# Minibinder design against a putative scorpion venom protein

The target is a putative venom protein from Scorpiones.

Target sequence: MKTFISIVVLISIAGTLAQKKTECQESREKALKSNARIKAIIPVCDTNGDYAGLQCHEGSKFCSCWRKDGTPITQPSGKIKACECHRQKDESSKKGLIGAFIPQCAEDGKFHKKQCWGSTGHCWCADPETGKNTTQRVRGKLSC

Starting binder: NLLEDVFRDLIARFANSRGFAEFFSDIYKNMNRRERRIFRRVFREYIEKHPGEDLEEFYRSLR

Here is the predicted structure of the unmutated complex.
């Protein structure tokens, strides 16, 4: 019925490919279809179909932080509540750049209120939820 | 079996994590008898392919 036009082809092909499940969606569907009573085995996907950063294993008090590809980047922990800091830390560390800024993460996975860039000696205060600077970078005394 | 595949994925993700034993013990205790039996079988398959003394010790604790 629909002929292949540049825009229509892209929409039709994208629509067909968009019906294809991501690895996270396949894994989640498999877990749901297994009829297991244990809910800790069901992964959470984000709106793009990638693995969500925060994976809490329901029925267990453990959570962990994952990459978008499903690789855990933290140990399972009963204290983790957020993963954006760990994801940024992981991305920065993987680049392997000497002296690069590596965010400091709190025990609950949020950003430390005080962030320091070791190679420059500068520190600043940051929003624990977003990691965004709330003060200027300074060398010397800083209270957050 | 879908549950076997799910357990393979779970084990592969976390068996190399420090603290895997505490995590797997916690979820195992919340499994029913069928789930526990399947988990043990799949975990043994993992050990056969990825030997480790800490993995063997944990497996023995599941009995």
């Amino acid at each position: 019925m629909k002929t292949f036009i540049s825009i229509v082809v892209l929409i039709s092909i994208a629509g067909t490919l968009a019906q294809k499940k991501t690895e996270c969606q396949e894994s989640r569907e498999k877990a749901l279809k297994s009829n297991a009573r244990i809910k800790a085995i069901i992964p959470v996907c984000d709106t793009n179909g990638d693995y969500a950063g925060l994976q809490c294993h329901e029925g267990s008090k453990f959570c962990s932080c994952w990459r978008k590809d499903g690789t855990p980047i933290t140990q399972p922990s009963g204290k983790i509540k957020a993963c954006e800091c760990h994801r940024q830390k992981d991305e920065s560390s993987k680049k392997g750049l000497i002296g690069a800024f590596i965010p400091q993460c709190a025990e609950d996975g949020k950003f430390h209120k005080k962030q320091c860039w070791g190679s420059t000696g500068h520190c600043w205060c940051a929003d624990p939820e977003t990691g965004k600077n709330t003060t200027q970078r300074v060398r010397g005394k800083l209270s957050c | 079996n879908l549950l076997e595949d799910v357990f393979r994925d779970l084990i592969a993700r976390f068996a190399n994590s420090r603290g895997f034993a505490e995590f797997f013990s916690d979820i195992y205790k919340n499994m029913n008898r069928r789930e526990r039996r399947i988990f043990r079988r799949v975990f043994r398959e993992y050990i056969e392919k990825h030997p480790g003394e800490d993995l063997e010790e944990f497996y023995r604790s599941l009995r």

All structures and binding effects described here are computed predictions, not measurements.

## 1. Asp5Met and Phe23Trp

The mutant carrying Asp5Met and Phe23Trp is predicted to bind more weakly than the starting design, which remains the running best. In binder helix 1, Met5 touches target Lys30 as aspartate does, and in helix 2, Trp23 keeps phenylalanine's contacts with target His57, Phe62 and Pro76. However, binder Phe14, Asp26 and Ile27 lose their packing against target His57, Ser60 and Ala40, respectively. The larger ring may displace its neighbours, though removing a negative charge beside Lys30 could also matter.

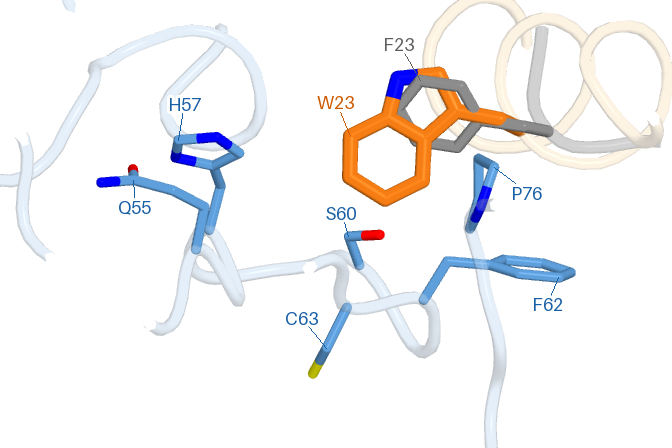
Phe23Trp near target His57, Phe62 and Pro76, with the old side chain gray, the new one orange and target residues blue. Only one of the repeated predictions is pictured each time, with dashes for its possible hydrogen bonds; the discussion ignores those that don't recur across predictions.

## 2. Asp26Trp

Asp26Trp makes predicted binding far weaker and is dropped. Asp26, in binder helix 2, hydrogen-bonds to target Ser60 and rests against Ser60 and Phe62. The tryptophan cannot be placed reliably, so a poor fit for its bulky ring is only a guess.

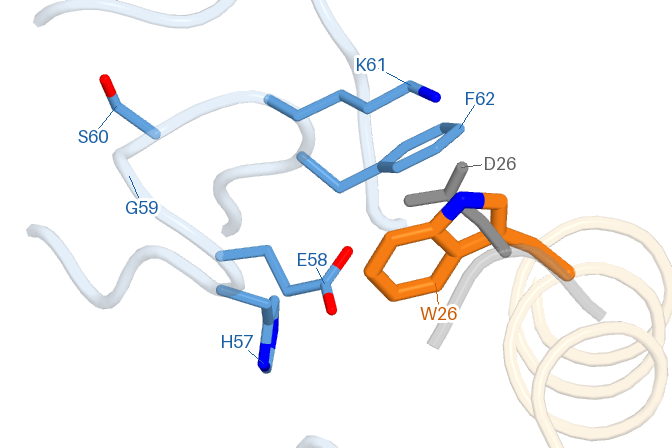
Asp26Trp beside target Ser60, Lys61 and Phe62.

## 3. Asp26Ile

With Asp26Ile, the design is predicted to bind more weakly, so aspartate stays. Isoleucine still touches target Phe62 but gives up Ser60, and binder Phe23 loses contact with Phe62. A branched, nonpolar side chain seems ill suited to this polar target loop.

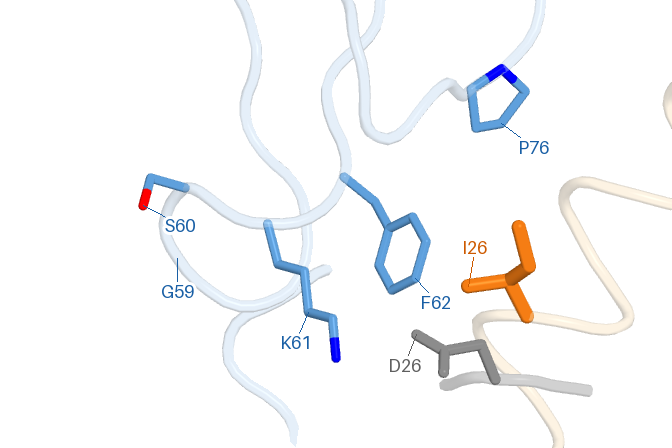
Asp26Ile with target Ser60 and Phe62.

## 4. Ser17Phe and Met31Phe

The mutant combining Ser17Phe and Met31Phe is predicted to bind more tightly and becomes the running best. Both edits lie in binder loops. Where Ser17 only grazes target Pro76, Phe17 lies against Pro72, Thr74 and Gln75, while Phe31 takes over methionine's contact with target Ile38. Binder Glu35 gains a hydrogen bond to target Asn35 and trades its bond to the Arg37 backbone for a salt bridge with that residue. Binder Asp5 and Asn30 let go of target Lys30 and Gly59. The added surface covered by Phe17 is a plausible cause, but neither edit is tested alone.

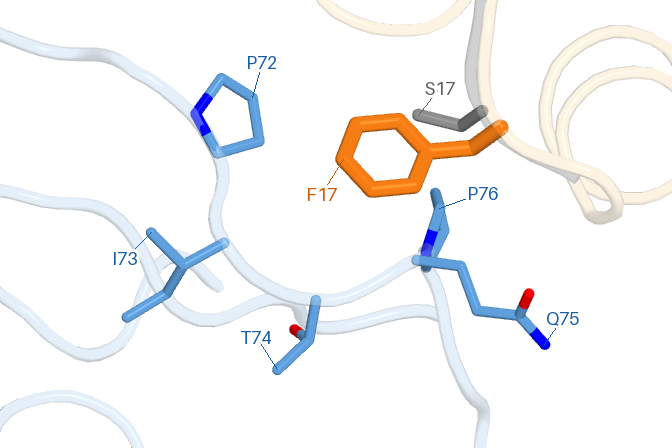
Ser17Phe alongside the target stretch from Pro72 to Pro76.

## 5. Asp26Glu

Asp26Glu leaves predicted binding about the same and is not adopted. Glutamate stays against target Ser60 and Phe62 without the hydrogen bond to Ser60. Binder Asn30 regains its bond to the target Gly59 backbone, while binder Asp9 loses a salt bridge with target Lys30. An acidic side chain may matter more here than that particular hydrogen bond, perhaps because target Lys61 is nearby.

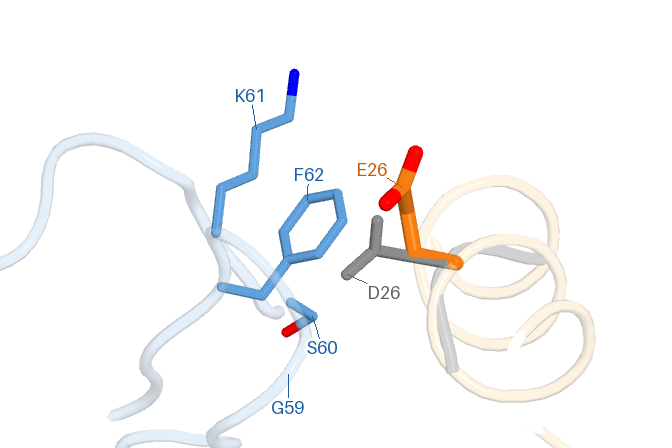
Asp26Glu near target Ser60, Lys61 and Phe62.

## 6. Asp26Tyr and Phe31Leu

Together, Asp26Tyr and Phe31Leu weaken predicted binding, and neither is kept. Tyr26 still touches target Ser60 and Phe62 and hydrogen-bonds to the backbone of Gly59 and Ser60. Leu31 retains the contact with target Ile38. Despite new contacts elsewhere, binder Asp9 loses its salt bridge with target Lys30, and binder Glu35 leaves Ile38. The cost could come from the missing charge at position 26, the smaller side chain at 31, or both.

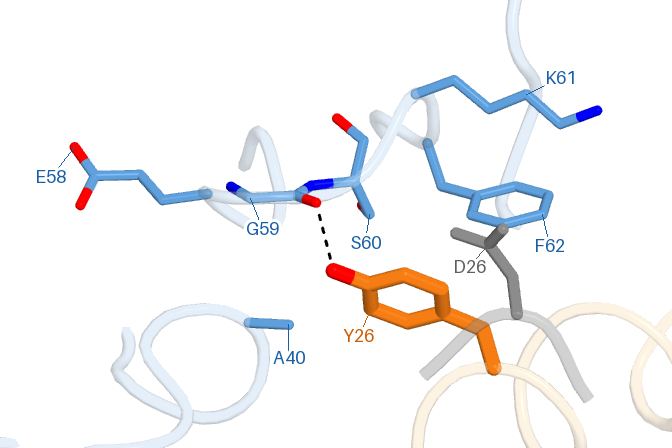
Asp26Tyr beside target Gly59, Ser60 and Phe62.

## 7. Leu3Val and Asn32Leu

The Leu3Val and Asn32Leu mutant is predicted to bind far more weakly and is discarded. In binder helix 1, Val3 touches target Ser34 just as leucine does. Loop residue Leu32 leans on target Arg37, which asparagine hardly reaches. Binder Asp5 regains target Lys30, and binder Glu35 loses target Ile38. These modest shifts do not explain so large a drop.

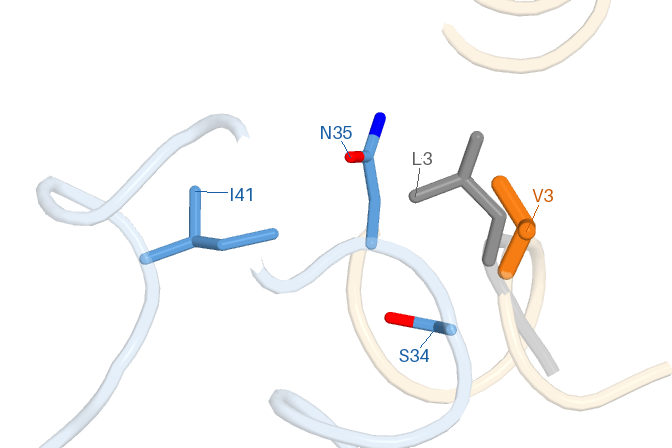
Leu3Val with target Ser34, Asn35 and Ile41.

## 8. Arg13Gln and Asn32Gln

Much weaker binding is predicted for Arg13Gln with Asn32Gln, so the running best stands. Arg13, in binder helix 1, hydrogen-bonds to target Tyr51 and the Gly70 backbone while lying against Tyr51, Trp66 and Pro72. The shorter glutamine keeps only Trp66. Binder Gln32 adds packing and a hydrogen bond with target Arg37, and binder Asn30 bonds to target Gly59 again. Losing arginine's reach and hydrogen bonds is the likelier cause, although the edits are not separated.

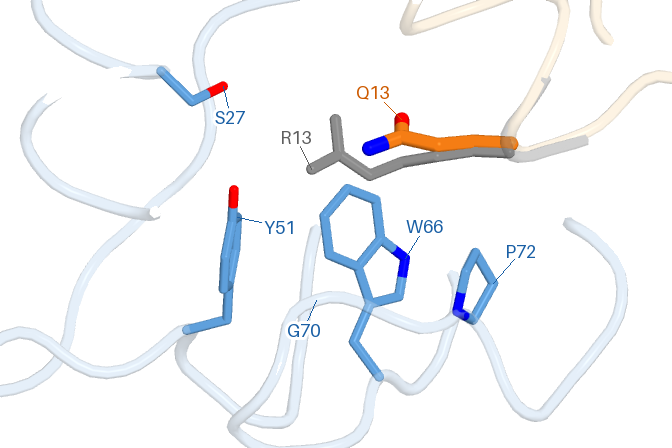
Arg13Gln near target Tyr51, Trp66, Gly70 and Pro72.

## 9. Gly19Asn

With Gly19Asn, the design is predicted to bind more tightly, and this mutant becomes the running best. Gly19, in a binder loop, only brushes target Gln75, whereas asparagine rests against it and hydrogen-bonds to the Pro76 backbone. Binder Asp5, Phe7 and Phe17 also gain contacts with target Lys30, Ile41 and Pro76, respectively. A small polar side chain probably helps by anchoring the loop to exposed target backbone.

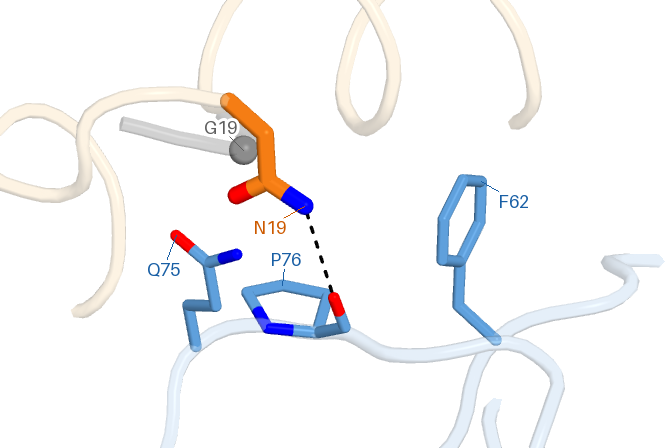
Gly19Asn beside target Gln75 and Pro76.

## 10. Leu10Phe

Leu10Phe makes no clear difference to predicted binding and is left out. In binder helix 1, the ring settles against target Ile41, which leucine scarcely meets, and binder Phe7 picks up target Ile38. Binder Asp26 loses its hydrogen bond to target Ser60. Extra hydrophobic contact here appears to bring no net benefit.

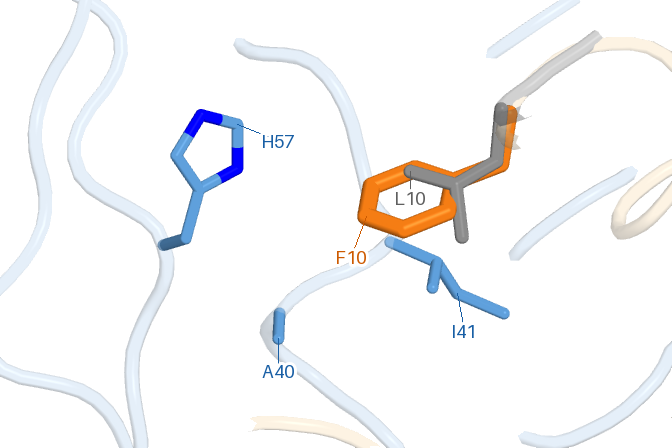
Leu10Phe with target Ala40, Ile41 and His57.

## 11. Leu3Gln

The Leu3Gln mutant is expected to bind about as tightly as the running best, which keeps leucine. Glutamine exchanges packing against target Ser34 for a hydrogen bond to target Asn35. Binder Phe7 shifts from target Ile41 to Ile38, and binder Leu10 takes up Ile41. This end of helix 1 seems to accept a polar contact in place of a nonpolar one.

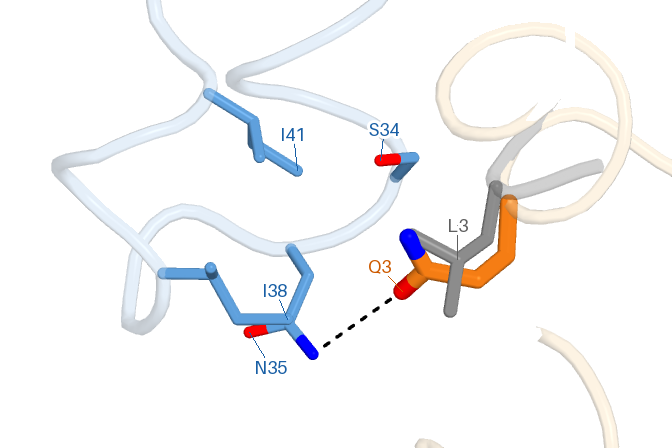
Leu3Gln near target Ser34 and Asn35.

## 12. Asn32Phe

Predicted binding is essentially unchanged by Asn32Phe, which is not carried forward. The ring gives this binder loop fuller contact with target Arg37, but binder Asp5 leaves target Lys30 and binder Asp26 loses its hydrogen bond to target Ser60. The changes may cancel, or each may count for little.

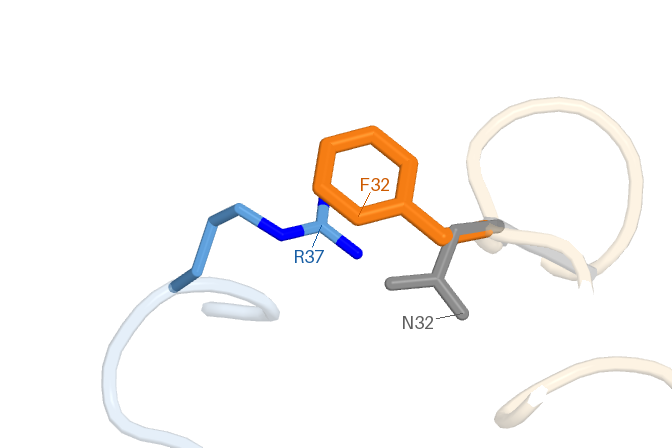
Asn32Phe beside target Arg37.

## 13. Glu35Asn

Glu35Asn has little effect on predicted binding, and glutamate stays. Glu35, in binder helix 3, hydrogen-bonds to target Asn35, forms a salt bridge with Arg37 and touches Ile38. Its replacement keeps only Ile38, and the backbone of binder Asn30 also loses its bond to Arg37. These polar links appear dispensable, perhaps because water competes for them.

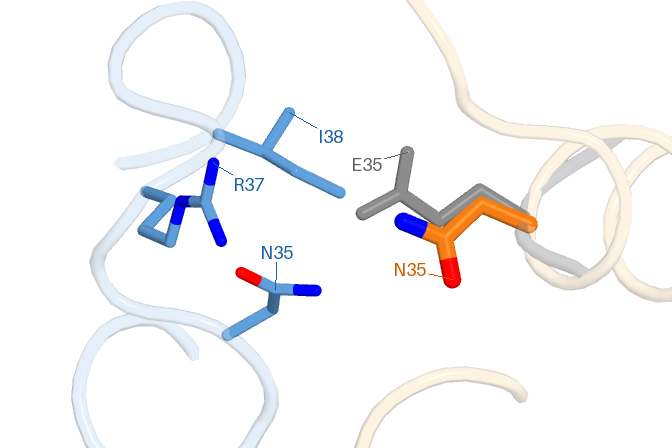
Binder Glu35Asn with target Asn35, Arg37 and Ile38.

## 14. Asn30Trp and Glu35Phe

The mutant with Asn30Trp and Glu35Phe is predicted to bind more weakly and is set aside. Trp30, in binder helix 2, still bonds to the target Gly59 backbone but loses the backbone hydrogen bond to Arg37. Phe35 lies against target Asn35 and Ile38 without glutamate's polar links. Elsewhere, binder Asp5 gains a salt bridge with target Lys30, and binder Arg13 gains packing against target Tyr51. Since Glu35Asn sheds the same polar links at no clear cost, the bulk of one or both rings may be responsible.

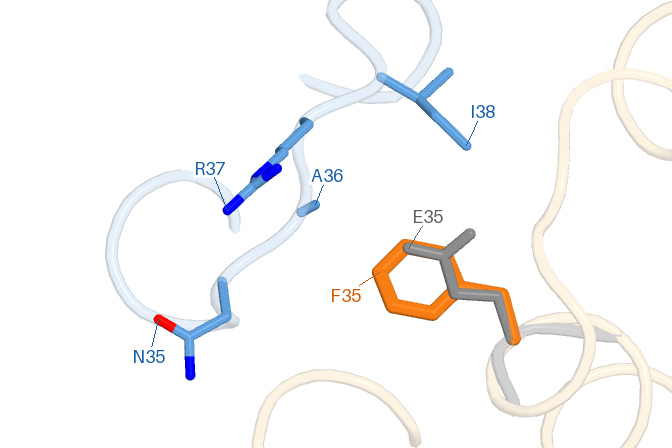
Binder Glu35Phe near target Asn35, Arg37 and Ile38.

## 15. Phe14Leu

Phe14Leu gives about the same predicted binding and is not retained. In binder helix 1, leucine keeps target Pro72 and Pro76 but no longer reaches His57 or Trp66. Binder Asp5 also loses target Lys30, and binder Asp26 its hydrogen bond to target Ser60. Hydrophobic contact with the prolines may be enough at this position.

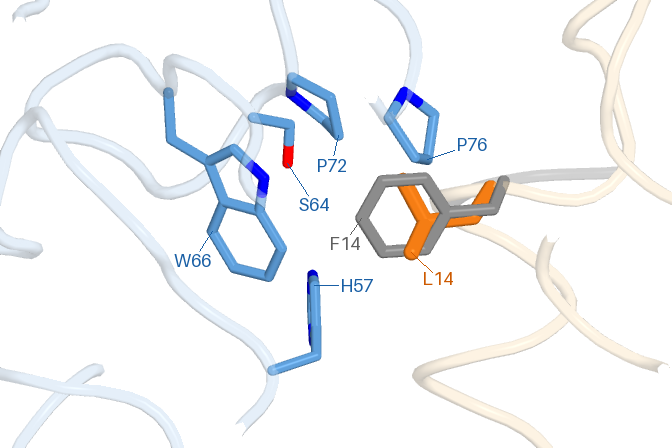
Phe14Leu among target His57, Trp66, Pro72 and Pro76.

## 16. Asn30Thr

With Asn30Thr, predicted binding holds steady, and the running best is unchanged. Threonine loses the hydrogen bond to the target Gly59 backbone. The bond to target Arg37 survives, as it comes from the binder's backbone. Asparagine's side chain therefore seems replaceable by another small polar one.

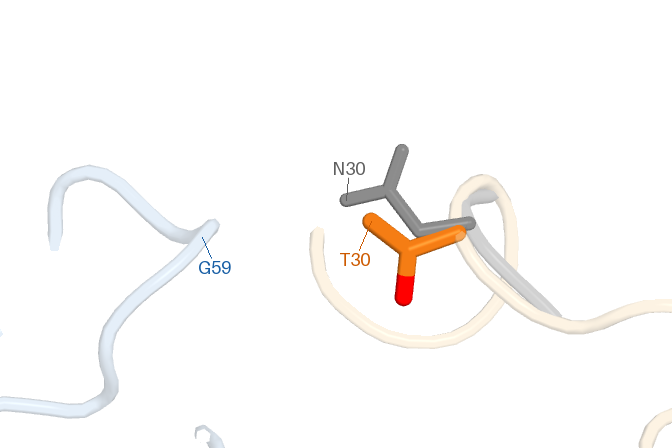
Asn30Thr beside target Gly59.

## 17. Val42Ala

Val42Ala is predicted to be neutral for binding and is not taken up. Neither residue makes lasting contact with the target from this site in binder helix 3, which probably explains the result. The only contact lost is between binder Asp5 and target Lys30.

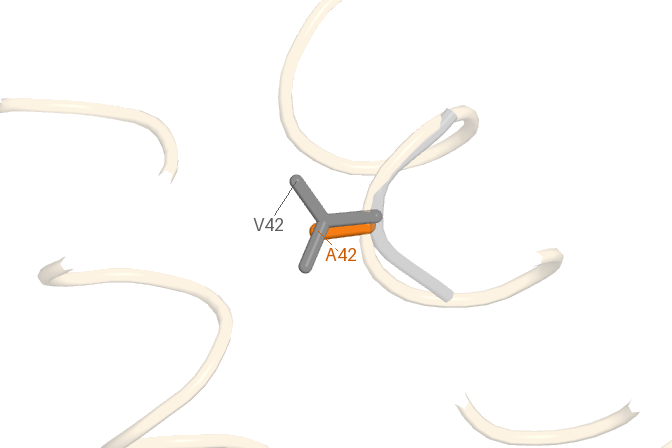
Val42Ala, with no target residue close enough to be drawn.

## 18. Asn32Leu

On its own, Asn32Leu leaves predicted binding about level, so asparagine stays. Leucine again rests on target Arg37, while binder Asp26 loses its hydrogen bond to target Ser60. This points to Leu3Val, or the pairing, as the problem in mutant 7, although the binder now also carries Asn19. Because glutamine is tolerated at position 3, valine's branching near the backbone, which helices disfavor, is a possible reason.

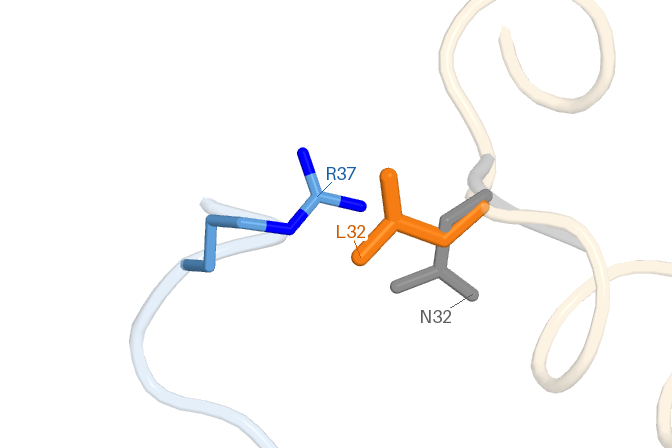
Asn32Leu next to target Arg37.

## 19. Asp26Pro

The Asp26Pro mutant is predicted to bind far more weakly and is rejected. Proline touches target Ser60 but loses Phe62 and the hydrogen bonds to Ser60 and the Lys61 backbone. Binder Phe7, Asn19 and Asn30 also lose contacts with target Ile41, Gln75 and Gly59, respectively. Lacking a backbone amide hydrogen, proline probably distorts helix 2 as well as removing the charge.

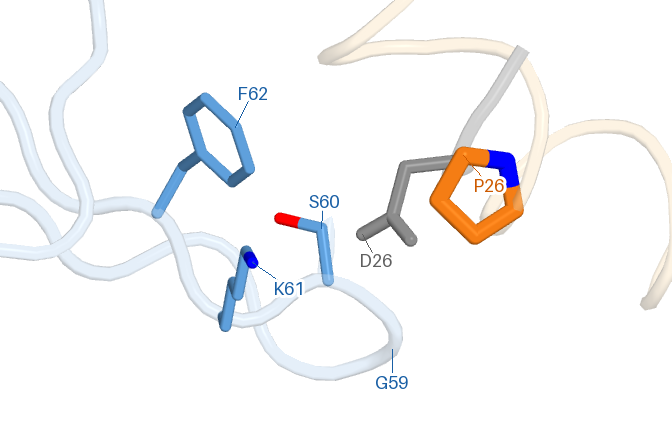
Asp26Pro with target Ser60, Lys61 and Phe62.

## The resulting design

The overall best is mutant 9, which carries Ser17Phe, Gly19Asn and Met31Phe. It is predicted to bind far more tightly than the starting design, and its interface is modelled with confidence.

Final binder: NLLEDVFRDLIARFANFRNFAEFFSDIYKNFNRRERRIFRRVFREYIEKHPGEDLEEFYRSLR

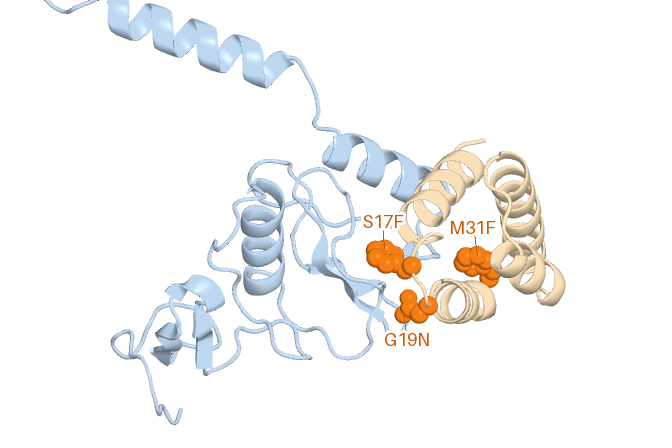
The whole final complex, with the target pale blue, the binder pale orange and side chains that differ from the start as orange spheres.

## What this target wants from a binder

The predictions favor covering the target stretch from Pro72 to Pro76. Binder Asn19 supplies a hydrogen bond to its backbone, and Phe17 lays a ring along it, although that ring's benefit is seen only together with Phe31 on target Ile38. They also favor an acidic residue at binder position 26, facing target Ser60 to Phe62, and probably arginine at 13, reaching target Tyr51 and Gly70.

Hydrophobic residues carry much of the remaining interface: binder Phe23 against target His57, Phe62 and Pro76, phenylalanine or leucine at binder position 14, and binder Val6 and Phe7 against target Ile41. Single edits at binder positions 10, 30, 32, 35 and 42 change predicted binding little.

The clearest things to avoid are tryptophan, proline and isoleucine at binder position 26. Valine at 3 and glutamine at 13 are suspect too, as are tyrosine at 26 and larger rings at 23, 30 or 35, though the evidence against each of these comes from paired edits.